# Recognizing a Helical Surface on Sigma-70

The binding site on bacterial RNA polymerase subunit sigma-70 poses a problem of mixed chemistry: its helices expose nonpolar patches among acidic and basic side chains. A partner must cover the patches without burying charges unpaired. Here that partner is a 67-residue minibinder with four helices.

Target sequence: MKVIPLFNNQQQLIKKLLQNDRSAQKELFTLFAPKMMGVCRQYIKDLQFAEEVMLNGFLKAMTHLKSFENKGSFEGWIRRIMINECISFLRQQKPQLLIDDNRYFEDKTEHQEQEAFEISDLQQLVDNLPNDFKLVFNLFAIEGLSHKDISNTLKISEQASRLRLFKARTQLKEEYSRLKNATNGK

Starting binder: VTEEELREWLEELGRKLAKELGIEDPSNAARVTRLAGIIEDPYFNEVVESFIESDDEDPEEWRRRFR

Here is the predicted structure of the unmutated complex.
Amino acid sequence: MKVIPLFNNQQQLIKKLLQNDRSAQKELFTLFAPKMMGVCRQYIKDLQFAEEVMLNGFLKAMTHLKSFENKGSFEGWIRRIMINECISFLRQQKPQLLIDDNRYFEDKTEHQEQEAFEISDLQQLVDNLPNDFKLVFNLFAIEGLSHKDISNTLKISEQASRLRLFKARTQLKEEYSRLKNATNGK
Amino acid sequence: VTEEELREWLEELGRKLAKELGIEDPSNAARVTRLAGIIEDPYFNEVVESFIESDDEDPEEWRRRFR
């Protein structure tokens, strides 16, 4: 007798998730967690906080699953929950004193193993944006939202959204230029 | 099943996933690197680089050309 892998189609997975099936919960997490961790990391520099926000997002997805009315993709619905959790996290974050004591040593030599403009360097540029600018950049450029949609999502004016995007681009260009010049100079 | 029990289960799943990806005893840097396929999303890096290098004054024009 051959073991035939069950096709875990979306509808069967959702049905079992509605029954609080532990195996279905594990399957959902295994299927989406790597991608959703990447989504949360685009917003949240601290990996421990990014993981915590992702776990909160999965908790909400599992407990509010009845709200998914099979409109649009299931992955897209989960992605939206993750992004909303990231927004909430960043907006509740208080101004920080210099608390990251063990990580204030910026080790420029750690980049010698990478070619210029490696993937980690581009994420670092985005990480250096103030939260308000980073939110608008990610929603506009990565998620493709209009300034009207961003206005509704962040409860800011469209003009504020345009200004924050402009400032984000200005900072990204300046830091990218400096990184490119430093790499060329070795 | 309570929300607290579900939360504990999710935390256990998170540790198991990290272990399967080779991040059993992660420092922050090791965890990021081992999840590299997720963090090194080619789309994200392509978007950031294109947005930075574009000469368009209007980001809407950049997005229209880029996609």
């Amino acid at each position: 007798m051959k073991v035939i892998p069950l096709f875990n189609n979306q509808q069967q997975l959702i049905k079992k998730l509605l029954q609080n099936d532990r195996s279905a919960q594990k399957e959902l997490f295994t299927l989406f967690a790597p991608k959703m961790m990447g989504v949360c990391r685009q917003y949240i520099k601290d990996l421990q906080f990014a993981e915590e926000v992702m776990l909160n997002g999965f908790l909400k997805a599992m407990t509010h699953l009845k709200s998914f009315e099979n409109k649009g993709s299931f992955e897209g619905w989960i992605r939206r929950i993750m992004i909303n959790e990231c927004i909430s996290f960043l907006r509740q974050q208080k101004p920080q004193l210099l608390i990251d004591d063990n990580r204030y040593f910026e080790d420029k030599t750690e980049h010698q193993e990478q070619e210029a403009f490696e993937i980690s360097d581009l994420q670092q540029l985005v990480d250096n944006l103030p939260n308000d600018f980073k939110l608008v950049f990610n929603l506009f450029a990565i998620e493709g939202l209009s300034h009207k949609d961003i206005s509704n999502t962040l409860k800011i004016s469209e003009q504020a959204s345009r200004l924050r995007l402009f400032k984000a681009r200005t900072q990204l260009k300046e830091e990218y230029s400096r990184l490119k010049n430093a790499t060329n100079g070795k | 099943v309570t929300e607290e029990e579900l939360r504990e289960w999710l935390e256990e799943l998170g540790r198991k996933l990290a272990k399967e990806l080779g991040i059993e005893d992660p420092s922050n840097a090791a965890r990021v690197t081992r999840l590299a396929g997720i963090i090194e999303d080619p789309y994200f890096n392509e978007v950031v680089e294109s947005f930075i290098e574009s000469d368009d004054e209007d980001p809407e024009e950049w997005r229209r050309r880029f996609r």

All structures and outcomes below are computed, and none has been checked by experiment. Each trial edits the template, meaning the best design so far, which is replaced only when predicted binding improves.

## Trial 1: Y43F

Binder Tyr43, in helix 3, grazes target Ala141 and Ile142. The predicted effect of Y43F is neutral for binding. Phenylalanine still brushes Ile142, suggesting that the hydroxyl contributes little.

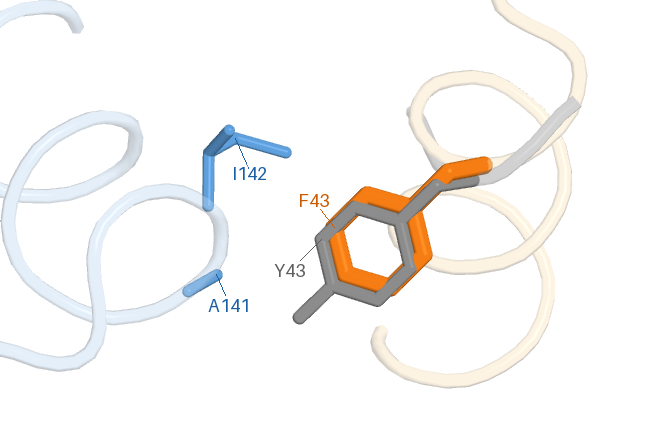
Y43F beside target Ala141 and Ile142, with the old side chain gray, the new one orange and target residues blue. Here and below, any dashes link polar atoms that lie close in one sampled model; the text counts only contacts that most of the models share.

## Trial 2: E3K and D56E

Binder Glu3, in helix 1, lightly touches target Leu59 and Thr63, while the loop residue Asp56 hydrogen-bonds through its backbone to target Arg169. This variant's predicted binding is stronger than the template's, and both edits are carried forward.

Lys3 forms a salt bridge with target Glu52, hydrogen-bonds to Asn56 and lies against Leu55 and Leu59. Glu56 keeps the backbone bond. Other helix 1 contacts shift, with binder Glu5 now pairing with target Arg22. Charge complementarity at position 3 is a plausible cause, although neither edit is tested alone.

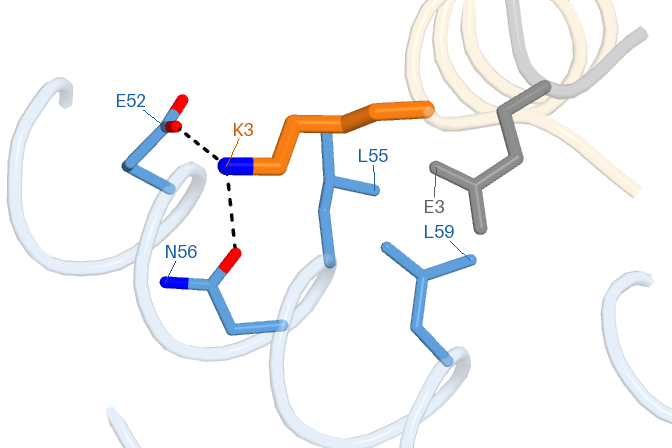
E3K with target Glu52, Leu55, Asn56 and Leu59, the old binder laid onto the new pose.

## Trial 3: L13M and I52M

Binder Leu13, in helix 1, rests on target Thr30 and Pro34; Ile52, in helix 3, meets target Leu172, Lys173 and Tyr176. Think of this pair as a predicted downgrade to binding, so it is dropped.

Met13 adds target Phe29, and Met52 trades Lys173 for Leu125. Flexible methionines may cost more to immobilize than the branched residues they replace, but either edit could be responsible.

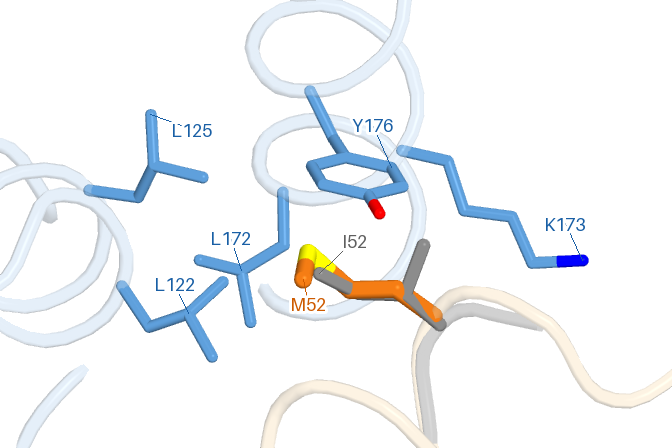
I52M among target Leu125, Leu172, Lys173 and Tyr176.

## Trial 4: L10I and A30H

Binder Leu10, in helix 1, contacts target Phe29 and Glu51, and Ala30, in helix 2, just reaches Glu51. The computed effect on binding is neutral. Ile10 keeps both partners and adds target Leu55, while His30 stays marginal, so the packing appears largely conserved.

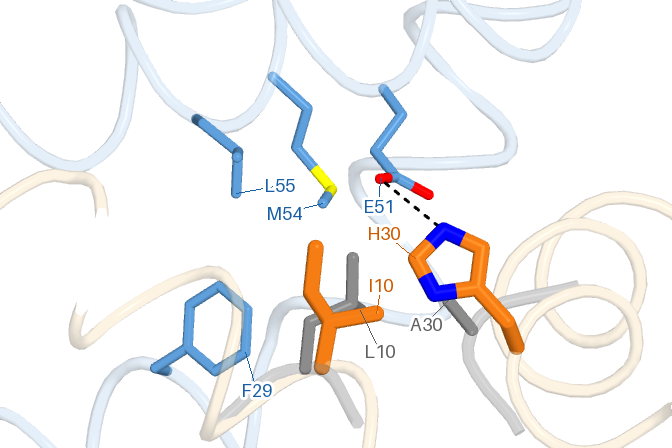
L10I and A30H near target Phe29, Glu51 and Leu55.

## Trial 5: R34Y

Binder Arg34, in helix 2, lies against target Met37 and Leu47 and forms a salt bridge with Glu51. The R34Y variant is predicted to bind more strongly than the template, and takes its place.

Tyr34 settles instead against target Gly38 and Arg41. Glycine leaves an open stretch of helix that a flat ring can cover, and a neutral residue may suit the neighborhood of Arg41 better. Binder Ala30 and Thr33 also gain contacts, though some are lost elsewhere. A closer fit of helix 2 plausibly outweighs the missing salt bridge.

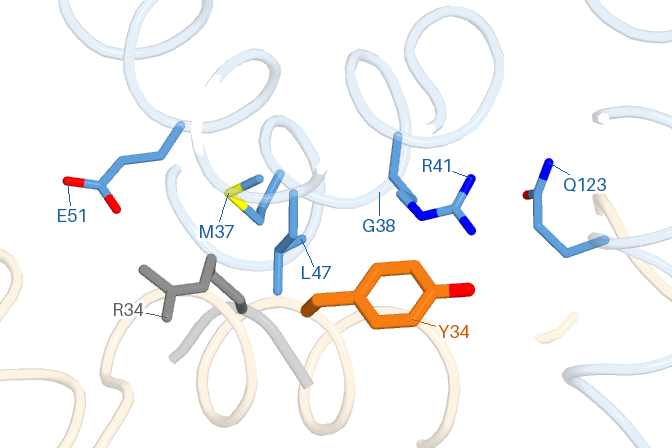
R34Y with target Met37, Gly38, Arg41, Leu47 and Glu51.

## Trial 6: T33V

Binder Thr33, in helix 2, sits against target Ala33, Pro34 and Met37. Think of T33V as a neutral edit for predicted binding. The similarly shaped valine keeps the same partners, implying that shape matters more here than the hydroxyl.

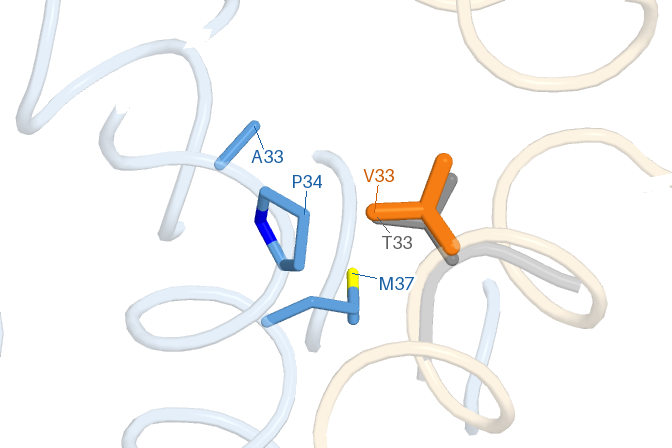
T33V beside target Ala33, Pro34 and Met37.

## Trial 7: V47T

Binder Val47, in helix 3, contacts target Ala141 and Ile142. The modelled effect on binding is neutral. Threonine retains both contacts, probably because it preserves valine's branched outline.

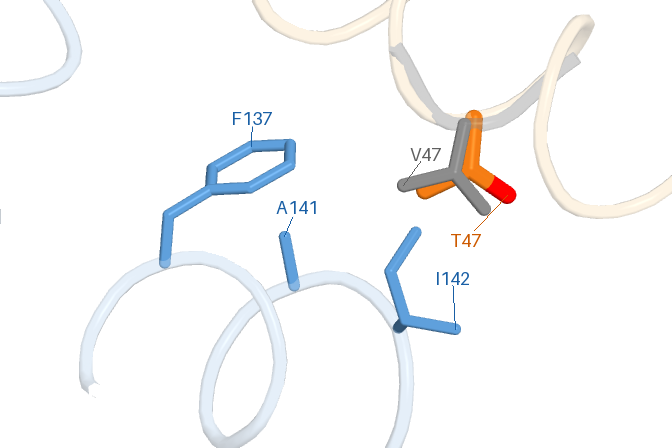
V47T near target Phe137, Ala141 and Ile142.

## Trial 8: K3H and V47F

Binder Lys3 pairs with target Glu52 and hydrogen-bonds to Asn56, while Val47 meets target Ala141 and Ile142. This variant's expected binding is on par with the template's.

His3 hydrogen-bonds to both Glu52 and Asn56, which may offset the lost ion pair, as may a new bridge from binder Arg7 to target Glu51. Phe47 keeps only Ile142, so its bulk brings no new partner.

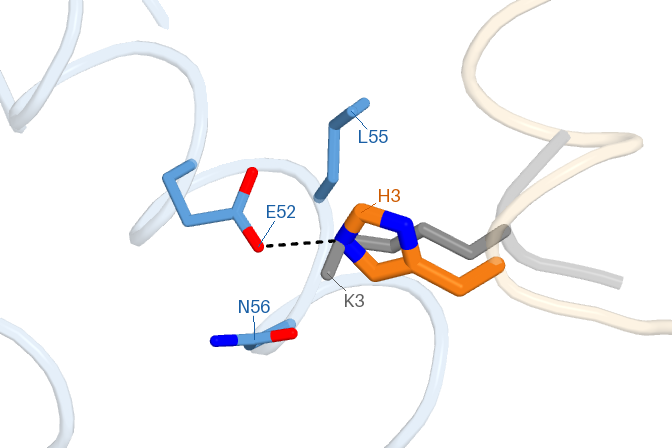
K3H with target Glu52, Leu55 and Asn56.

## Trial 9: N28W and I52F

Binder Asn28, in a loop, skims target Leu47, and Ile52 rests on target Leu172, Lys173 and Tyr176. Think of these edits as a downgrade to modelled binding; neither is kept.

Trp28 engages target Leu47 and Gln48 and hydrogen-bonds to Glu51. Phe52 keeps isoleucine's partners, but nearby binder Val48 loses target Val126, and binder Glu53 loses its hydrogen bond to Tyr176. The ring may disturb helix 3, though tryptophan's share cannot be separated.

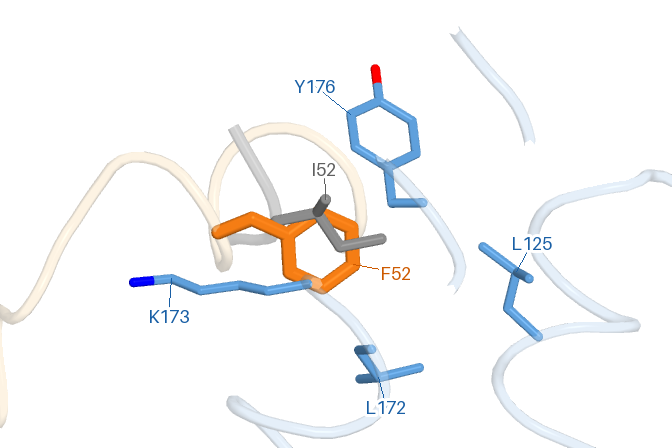
I52F among target Leu172, Lys173 and Tyr176.

## Trial 10: L35I

Binder Leu35, in helix 2, has no persistent contact with the target. The predicted effect of L35I is neutral. Isoleucine finds no lasting partner either, which probably explains the tolerance.

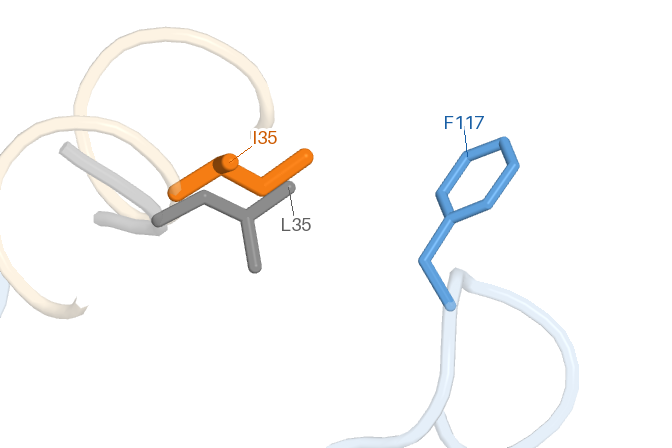
L35I shown with target Phe117.

## Trial 11: R31Y and N45P

Binder Arg31, in helix 2, touches target Leu47 and forms a salt bridge with Glu115; Asn45, in helix 3, meets target Ile119 and Leu122. Computed binding for this variant matches the template's.

Tyr31 retains only Leu47, and Pro45 only Leu122. Proline may be tolerated because it falls near the start of its helix, where it is least disruptive.

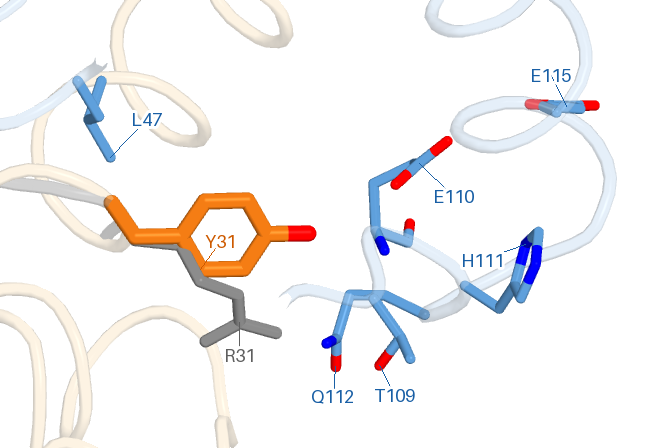
R31Y with target Leu47 and Glu115.

## Trial 12: E5R and V47T

Binder Glu5, in helix 1, forms a salt bridge with target Arg22, and Val47 adjoins target Ala141 and Ile142. Think of the combination as neutral for predicted binding.

Thr47 again preserves its contacts, but Arg5 puts a positive charge close to Arg22. Since V47T is neutral alone, the original ion pair seems to contribute little, perhaps because water screens it.

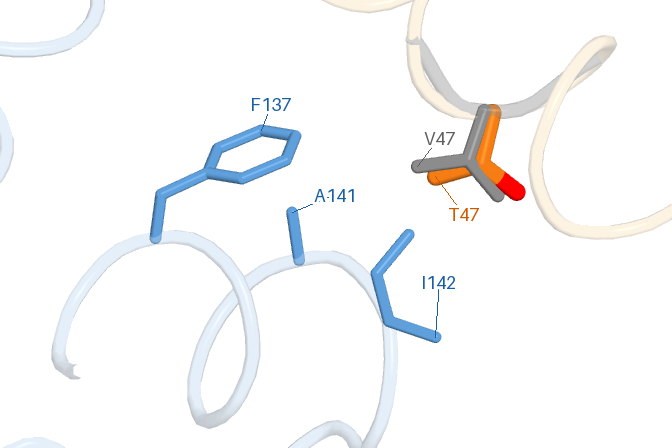
V47T beside target Ala141 and Ile142.

## Trial 13: R31K

Binder Arg31 contacts target Leu47 and pairs with Glu115. The expected effect of R31K on binding is neutral. Lysine keeps Leu47 but loses the bridge, as tyrosine does, suggesting that this ion pair is dispensable.

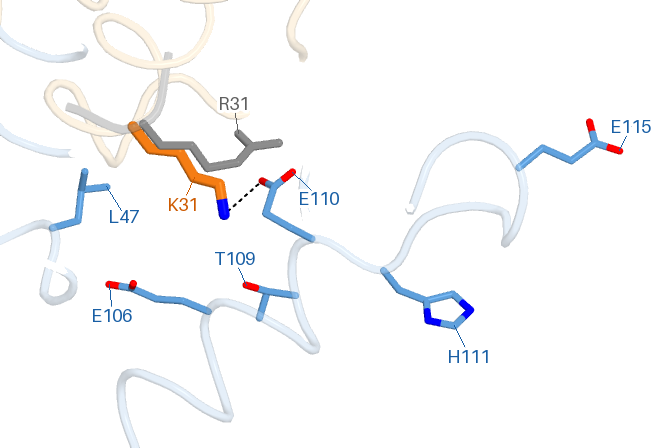
R31K with target Leu47, Glu110 and Glu115.

## Trial 14: V48F

Binder Val48, in helix 3, nestles among target Leu122, Val126 and Phe137. The V48F variant's modelled binding is level with the template's.

Phe48 gives up Phe137 and reaches target Leu125, Leu172 and Tyr176. Meanwhile binder Val47 loses target Ile142, and binder Glu53 its hydrogen bond to Tyr176, so gains and losses may cancel.

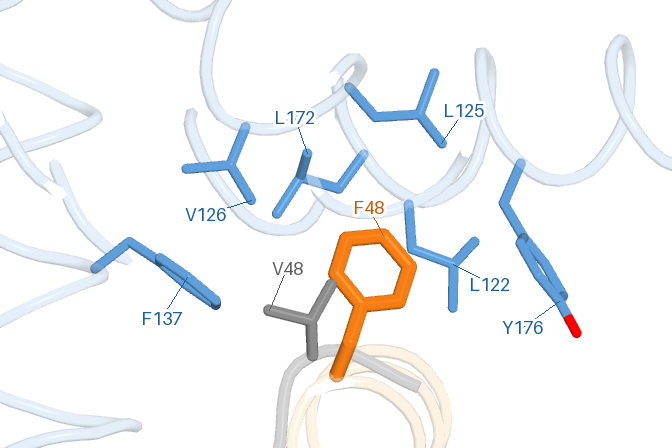
V48F among target Leu122, Leu125, Val126, Phe137, Leu172 and Tyr176.

## Trial 15: V1Q and R7N

The binder's terminal Val1 lies on target Gln25 and Met62, and Arg7, in helix 1, pairs with target Glu52. Think of these edits as neutral for computed binding.

Both new residues make only glancing contact, and binder Lys3 also loses its bridge to Glu52. The contacts do not explain why these losses cost so little.

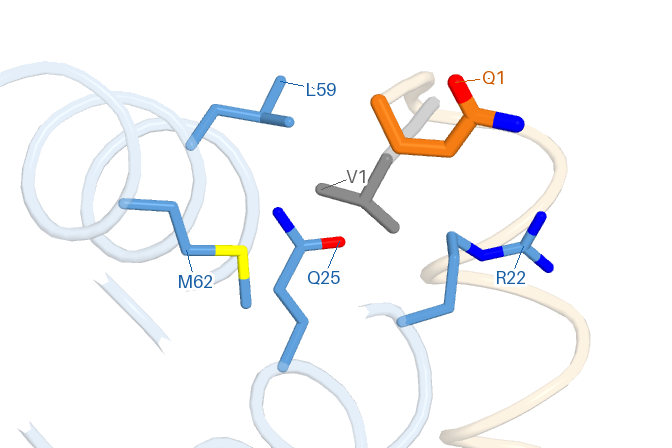
V1Q near target Arg22, Gln25, Leu59 and Met62.

## Trial 16: E12Q and F44M

Binder Glu12, in helix 1, forms a salt bridge with target Lys26; Phe44, in helix 3, contacts target Gln42, Gln123, Val126 and Ile142. The predicted effect is neutral for binding.

Gln12 hydrogen-bonds to Lys26, and Met44 meets target Gly38, Gln42 and Ile142. Each appears to preserve enough of its predecessor's role.

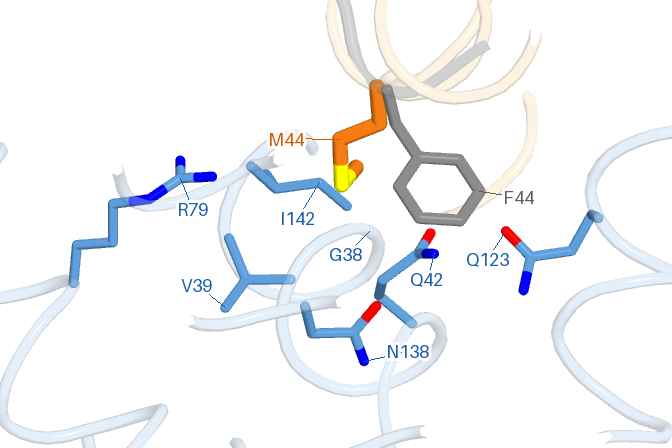
F44M with target Gly38, Gln42, Gln123 and Ile142.

## The resulting design

The best design is the template from trial 5, carrying E3K, R34Y and D56E. Its predicted binding is far better than the starting binder's, and its interface is modelled with confidence.

Final binder: VTKEELREWLEELGRKLAKELGIEDPSNAARVTYLAGIIEDPYFNEVVESFIESDEEDPEEWRRRFR

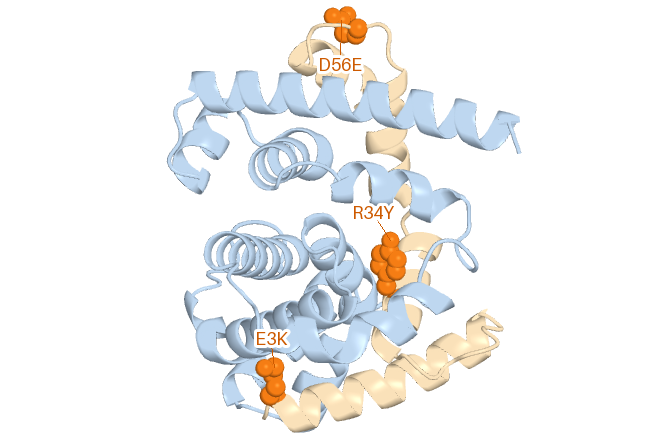
The final complex, with the target pale blue, the binder pale orange and side chains that differ from the start as orange spheres.

## What this target wants

The predictions favor a nonpolar face on binder helix 3, where Phe44, Val47, Val48, Phe51 and Ile52 cover a target surface including Val126, Phe137, Ile142 and Leu172. In helix 1, binder Leu6, Trp9 and Leu10 gather around target Phe29, and in helix 4 Arg63 hydrogen-bonds to the target backbone. Leu6, Trp9, Phe51 and Arg63 are never edited, so their importance is inferred from contacts alone.

The clearest predicted preference is for tyrosine over arginine at binder position 34, against target Gly38 and Arg41. Position 3 appears to suit a cation or hydrogen-bond donor facing target Glu52 and Asn56, although lysine's gain comes together with D56E. Binder positions 33, 44, 47 and 48 accept the alternatives tried, and the salt bridges from positions 5, 12 and 31 seem optional.

The predictions argue for keeping isoleucine at binder position 52, since both variants replacing it fare worse, albeit each with a second edit. They also discourage adding bulk merely to touch more of the target, because neighboring contacts can be lost in exchange.